The starting design was a 120-residue nanobody directed at a DUF4242 domain-containing protein from a gammaproteobacterium. Both chains are numbered sequentially, so nanobody positions follow no antibody scheme.

Target sequence: MYVAIRHEISDSNAFWEKASSFVIPPDIKLLYSFPNQDGAKGNCLWEAESVAAVKKFVEGNLGQFSINEYYEVNPNNSIGIQ

Starting nanobody: QVQLQESGGGLVQPGGSLRLSCAASGSTGGINSEGWYRQDPGKGRELVALIYFFGGKDYAGSVKGRFTISRDNAKNTVYLEMSSLKPEDTAVYYCNARLFGRGFTPEEFWGQGTQVTVSS

Predicted complex (target, then binder):
């Protein structure tokens, strides 16, 4: 399944420093990362078994630097994902 | 692969100034941050300054207010402007680049180092 995340980033230096160094467990896969120009916002797409698996990892590593909204993507009505 | 080439090191008197340059070449897509580390003989490398892809900057406390990091995107070059230099700034300075993490193999690249010596 696919999980989308909207990041509202309160500490851009810390967030992006951590994002450049974390080790992603094999049960989830980062497909896309779309930061905005000033690093205070980002959108990501993940492939995983559940929203909970992605949320656990992202909150554990980045949750102190951002407020994150998670939702399951509808792949049948999406364009550009397989 | 990213290649990093430093230049601008040398001998300078206390209170003097230097500008270090780090030119990046190769496959530079996905660089998250670039920066400068320095190393005394027999010690580990310590962070001096970082610049992130969005223009955010971090400095070591010992250099804040004296050193300025900047980037010229047209030249793929990062600069460290060093002013009010002190003998304790004497070290080999290394350029570093980090790519965005994408799974299990985060990538980091280092230059060869440039010597900065602050002595009367």
């Amino acid at each position: 399944m696919y999980v989308a995340i909207r990041h509202e980033i309160s500490d851009s230096n810390a967030f992006w420093e951590k994002a450049s160094s974390f080790v992603i467990p094999p049960d989830i896969k980062l497909l896309y990362s779309f930061p905005n120009q000033d690093g205070a916002k980002g959108n990501c797409l993940w492939e995983a078994e559940s929203v909970a698996a992605v949320k656990k990892f992202v909150e554990g590593n980045l949750g102190q630097f951002s407020i994150n909204e998670y939702y399951e993507v509808n792949p049948n009505n999406s364009i550009g994902i397989q | 692969q990213v290649q990093l080439q430093e230049s601008g090191g040398g001998l300078v008197q206390p209170g003097g100034s230097l500008r270090l340059s780090c030119a990046a070449s190769g496959s530079t897509g996905g660089i998250n941050s670039e920066g400068w580390y320095r190393q005394d003989p027999g010690k580990g490398r310590e962070l001096v300054a970082l610049i992130y892809f969005f223009g955010g900057k971090d400095y070591a406390g010992s250099v804040k207010g004296r050193f300025t990091i900047s980037r010229d995107n047209a030249k793929n070059t990062v600069y460290l402007e060093m002013s009010s230099l002190k003998p304790e700034d004497t070290a080999v300075y290394y350029c570093n680049a980090r790519l965005f993490g994408r799974g299990f193999t985060p990538e980091e690249f280092w230059g060869q180092g440039t010597q900065v010596t602050v002595s009367s």

All structures were modelled, and whether a swap strengthened, weakened or maintained binding was decided by computation rather than experiment.

The nanobody sat mainly against a target helix bearing N13, W16, E17 and S20. From CDR1, N32 hydrogen-bonded to the backbone of W16. CDR2 placed Y52, F53 and F54 against the helix and nearby residues P35, D38 and G39, while D58 and the backbone of K57 hydrogen-bonded to N13. In CDR3, R98 formed a salt bridge with E17, F100 rested on W16, and F104 lay along target residues 24 to 26. Each variant was compared with the baseline, the best design up to that point, and every swap refers to a nanobody position.

## Variant 1: F54L

F54L was inferior by the score. The CDR2 phenylalanine had touched the target's S12, N13, W16, D38 and G39, and with leucine no reliable complex emerged. Hydrophobicity alone seemed insufficient, perhaps because a broad, flat ring was needed to span helix and loop.

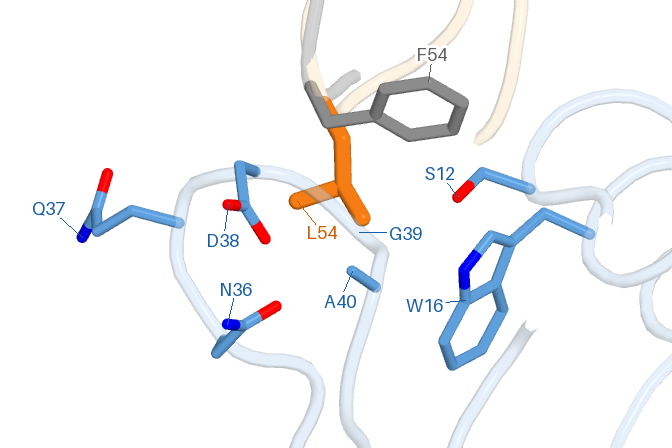
F54L near target W16 and D38, overlaid on the earlier pose, with the old side chain gray, the new one orange and target residues blue. In every panel, a dashed line is a polar contact in that particular model; the text goes by what most predictions agree on, which may be fewer bonds.

## Variant 2: N32Y+L50V+F54E

N32Y+L50V+F54E scored as inferior and could not be placed with confidence. It put a bulky ring at position 32, shortened a residue that had only grazed target E17, and replaced F54 with an acid. Repulsion from target D38 was plausible, but the three effects could not be separated.

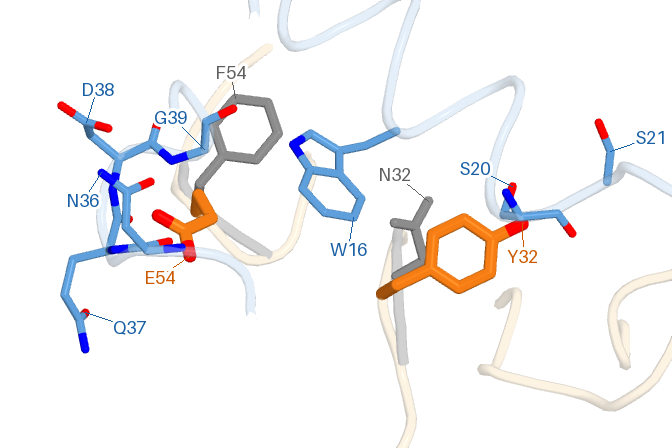
F54E and N32Y, overlaid on the earlier pose, near target W16, S20 and D38.

## Variant 3: L99N+F100S+P106E

The CDR3 combination L99N+F100S+P106E was inferior by the score. F100 had lain against target W16, while L99 and P106 had brushed S20. Making all three polar may have stripped useful nonpolar surface, although the uncertain model identified no culprit.

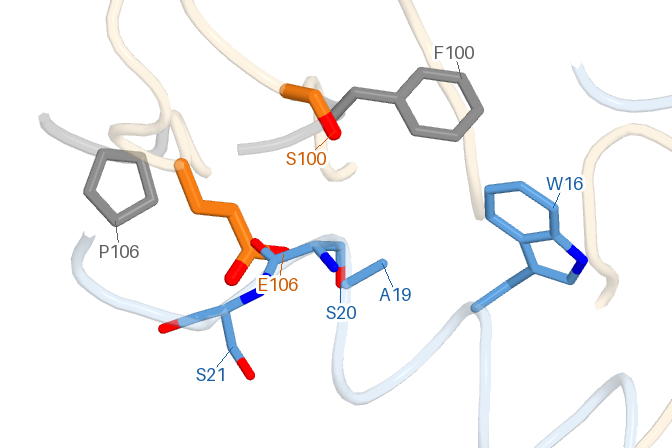
F100S and P106E, overlaid on the earlier pose, near target W16 and S20.

## Variant 4: N32L

N32L was superior by the score and became the baseline. Leucine gave up the hydrogen bond to the target's W16 backbone and packed against W16 and S20. Elsewhere, Y52 reached target W16, F53 reached G39 and F100 reached L30. Nonpolar cover for the tryptophan appeared to be worth more than the lost bond.

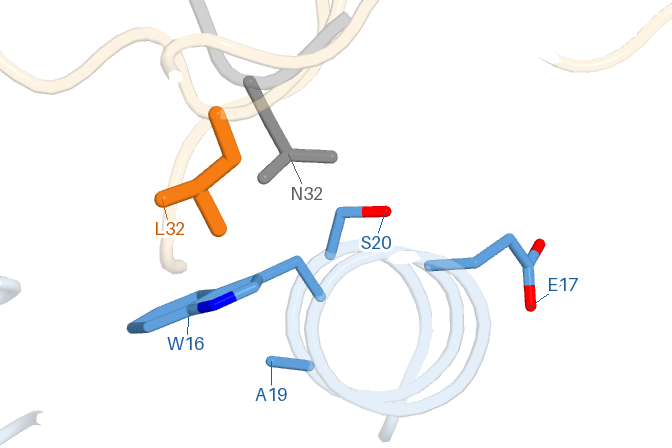
N32L beside target W16, E17, A19 and S20.

## Variant 5: Y52F

The score rated Y52F superior, and it was carried forward. Both rings lay against target N13, W16 and E17, so the contacts did not explain the gain from removing the hydroxyl.

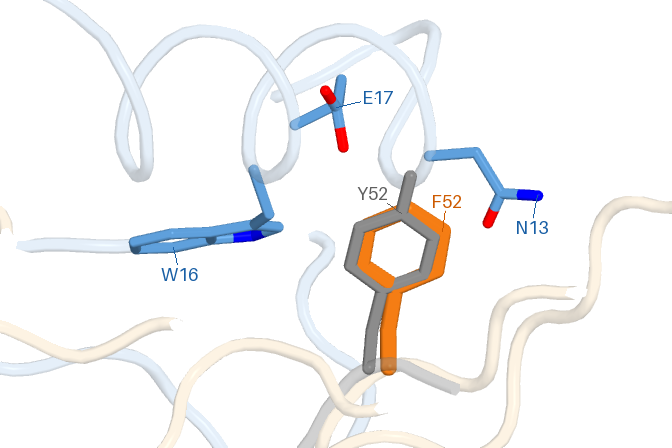
Y52F beside target N13, W16 and E17.

## Variant 6: E34T

E34T was far inferior by the score. This glutamate, at the end of CDR1, had no consistent contact with the target, yet threonine left the binding position unresolved. An indirect role, such as supporting the nanobody's loops, was possible.

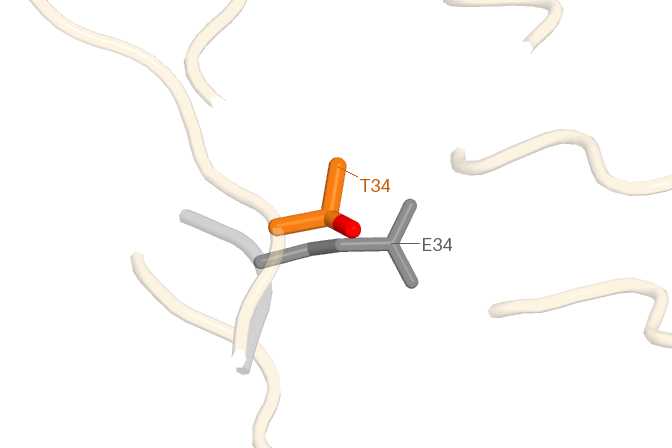
E34T, with no target residue close enough to be drawn.

## Variant 7: S33D

S33D proved inferior by the score. The nanobody's serine had just reached target S20. Aspartate hydrogen-bonded to it but brought a negative charge close to target E17. Although L32 gained contact with target A19, R98, F100 and F104 each lost a contact. Repulsion may have outweighed the new bond.

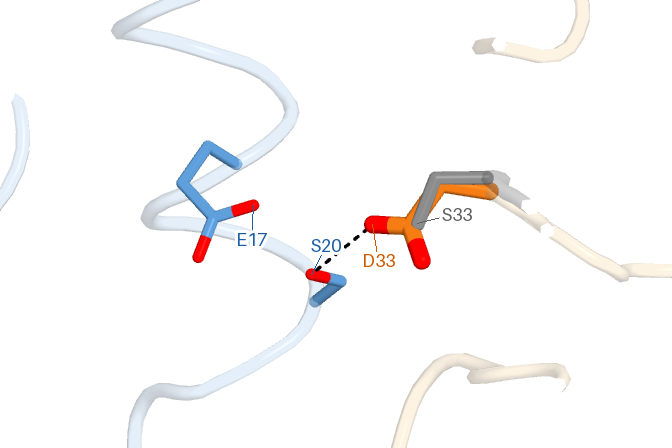
S33D beside target E17 and S20.

## Variant 8: L32Q+F52Y+K57I

By the score, L32Q+F52Y+K57I was far inferior. Glutamine hydrogen-bonded to the backbone of target S20, but neither it nor Y52 packed against W16 any longer. I57 kept the main-chain bond to target N13, while F53, F100 and P106 each lost a contact. Uncovering W16 was a likely cost, though no swap was isolated.

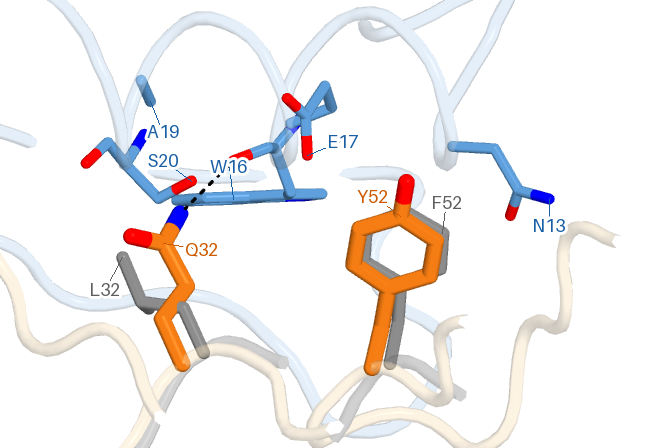
F52Y and L32Q near target N13, W16 and S20.

## Variant 9: G101R

G101R scored as superior and entered the baseline. Glycine had made no lasting contact, and arginine only skimmed target L30. The larger changes lay nearby: G103 formed a backbone-to-backbone hydrogen bond with target L30, R102 packed against L31 and F100 against W16, while F104 left L30 and L31. Replacing a flexible glycine may have favored a CDR3 shape that met the target's strand.

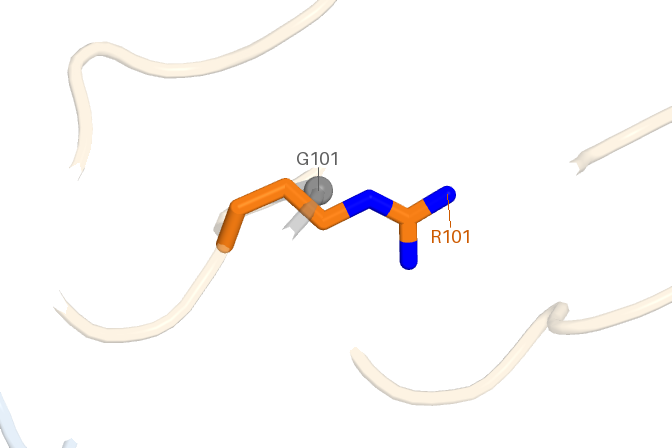
G101R, with no target residue near enough to be shown.

## Variant 10: S33P

S33P was far inferior by the score and gave no trustworthy complex. Since the serine had scarcely met target S20, the likelier cause was that proline, with its rigid ring and missing backbone NH, distorted CDR1 beside L32.

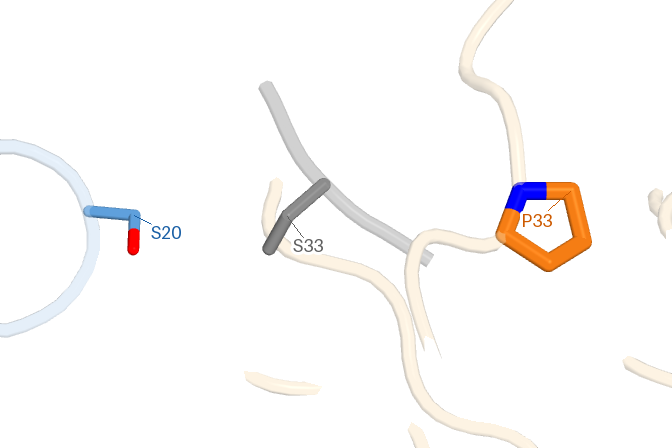
S33P, overlaid on the earlier pose, near target S20.

## Variant 11: T105N

T105N was about equivalent by the score, so the baseline stood. Asparagine preserved threonine's hydrogen bond to the backbone of target I24, although P106 slipped away from that residue. Either small polar side chain seemed adequate.

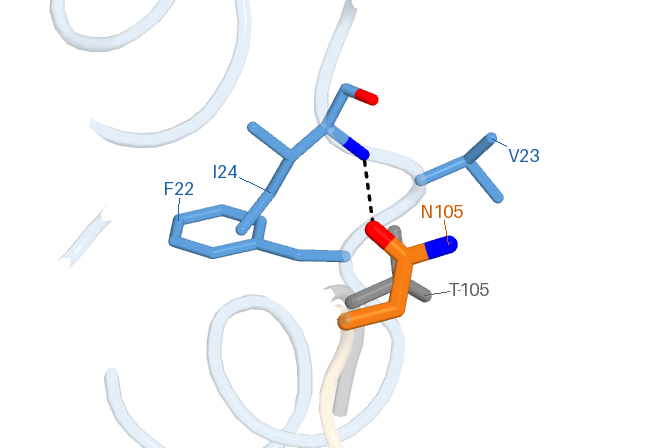
T105N beside target F22, V23 and I24.

## Variant 12: T105P

The score placed T105P as far inferior, and its binding position was uncertain. Proline cannot donate a hydrogen bond, so it probably forfeited the link to target I24 and may also have bent CDR3.

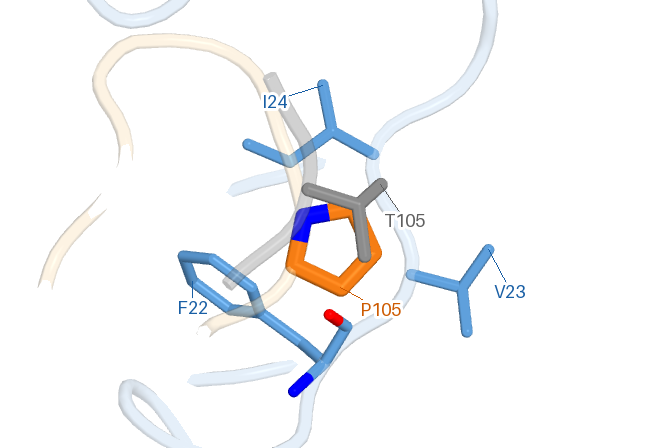
T105P, overlaid on the earlier pose, near target F22, V23 and I24.

## Variant 13: D58R+G103P+T105I

D58R+G103P+T105I was far inferior by the score. R58 gained a salt bridge with target E17, but three hydrogen bonds disappeared: those from position 58 to target N13, from 103 to L30 and from 105 to I24. F100 and P106 also lost packing. One ion pair apparently could not offset these combined losses.

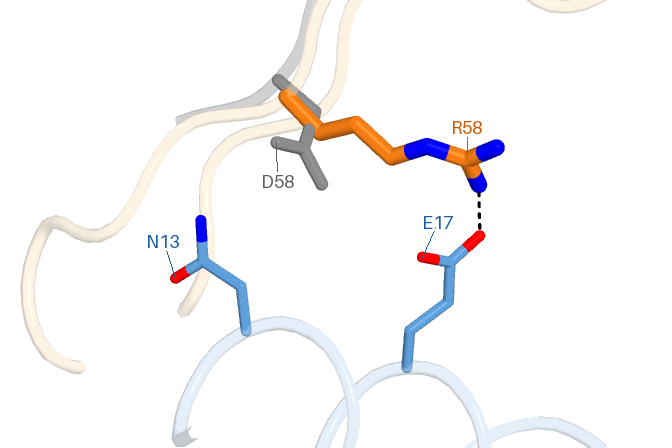
D58R beside target N13 and E17.

## Variant 14: F53R+F54L+R102S

F53R+F54L+R102S also scored as far inferior, with no dependable model. It removed both phenylalanines covering target W16 and G39, along with an arginine that had hydrogen-bonded to the backbone of target L31 and lain against L31 and Y32. F54L had been unfavorable alone, but each swap's share here was unknown.

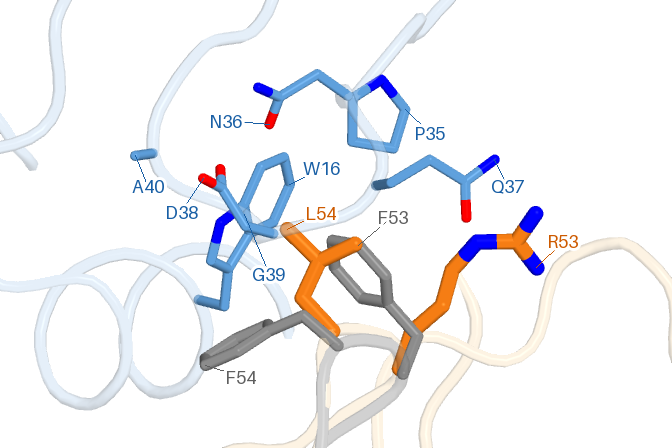
F54L and F53R, overlaid on the earlier pose, near target W16, P35 and G39.

## Variant 15: K57T+F100L+T105N

K57T+F100L+T105N was superior by the score, and all three swaps were kept. T57 and N105 maintained the hydrogen bonds to target N13 and I24. F100 had touched the target's W16, A19, F22, L30 and S33, whereas leucine touched only L30. Meanwhile L32 gained target A19, R102 hydrogen-bonded to Y32, and P106 exchanged I24 for S21. A smaller residue may have let its neighbors settle, but only T105N had been tested alone, with little effect.

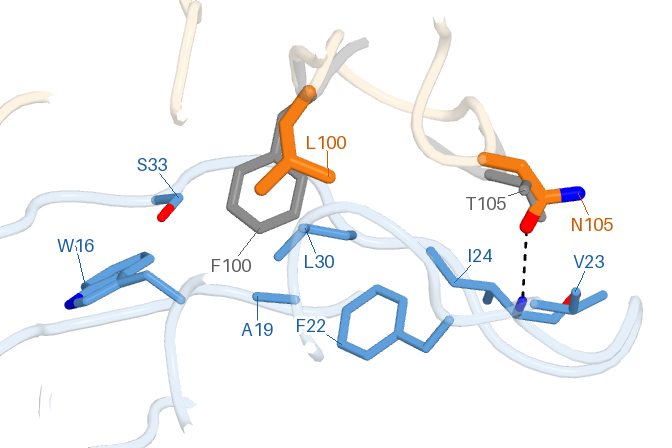
F100L and T105N near target W16, I24 and L30.

## Variant 16: F52Y+F104E+E107Q

F52Y+F104E+E107Q was rated superior by the score and became the baseline. The restored tyrosine kept the ring's contacts and added a hydrogen bond to the backbone of target N13. In CDR3, position 104 remained peripheral, grazing target I24 and now L30, and position 107 stayed clear of the target. The new bond may have helped, but phenylalanine had been preferred in variant 5, so either context mattered or the other swaps supplied the gain.

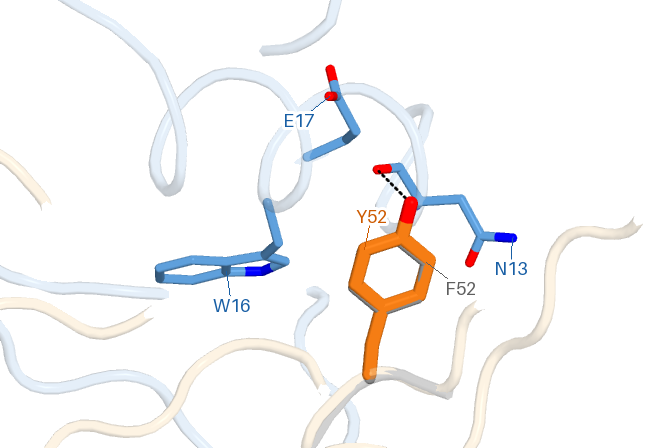
F52Y beside target N13, W16 and E17.

## Variant 17: F53G

F53G was far inferior by the score. The ring had packed against target W16, P35 and G39, and glycine replaced none of this. F54 picked up target P35 and Q37, but L32 lost W16, and Y52 lost N13 while gaining S20. F53 thus appeared to position its neighbors as well as supply contacts.

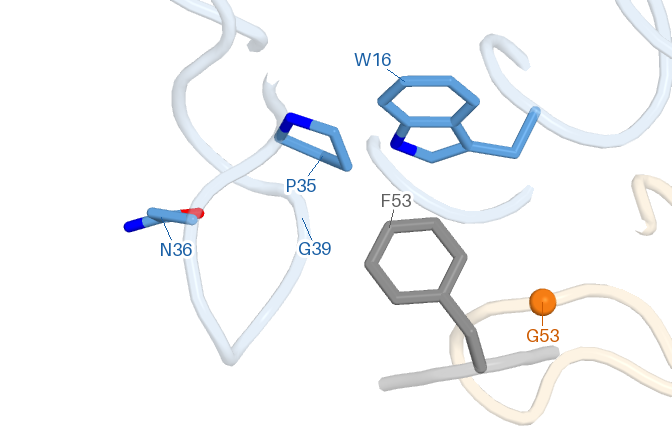
F53G near target W16, P35 and G39.

## The final design and the target's preferences

Variant 16 was the best design overall, far superior to the start by the score and with a confidently predicted interface. It carried N32L+K57T+F100L+G101R+F104E+T105N+E107Q, with position 52 back at tyrosine.

Final nanobody: QVQLQESGGGLVQPGGSLRLSCAASGSTGGILSEGWYRQDPGKGRELVALIYFFGGTDYAGSVKGRFTISRDNAKNTVYLEMSSLKPEDTAVYYCNARLLRRGENPQEFWGQGTQVTVSS

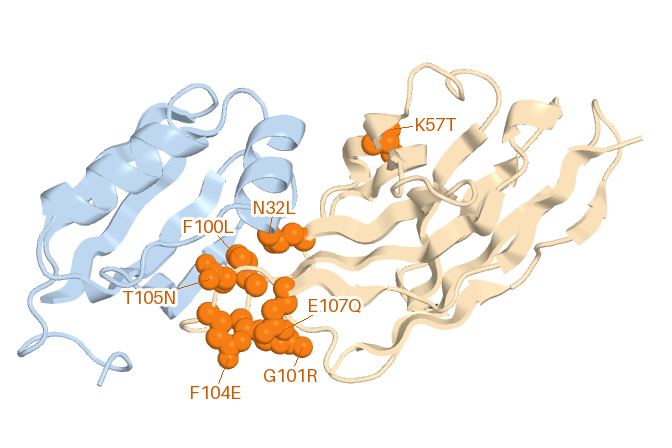
The final complex, with the target pale blue, the nanobody pale orange and side chains differing from the start as orange spheres.

The predictions favored a nonpolar cluster around target W16: leucine at nanobody position 32, tyrosine or phenylalanine at 52, and phenylalanines at 53 and 54. Around it, D58 and the main chain of 57 bonded to target N13, and R98 paired with E17. In CDR3, the models favored arginine at 101, glycine at 103 bonding to target L30, and threonine or asparagine at 105 bonding to I24. R102 lay against target L31 and Y32, leucine sufficed at 100, and 104 needed no ring.

The predictions disfavored shrinking F53 or F54, placing an acid at nanobody position 33 near target E17, and introducing proline at 33 or 105. They also cautioned against replacing E34, despite its lack of steady target contact.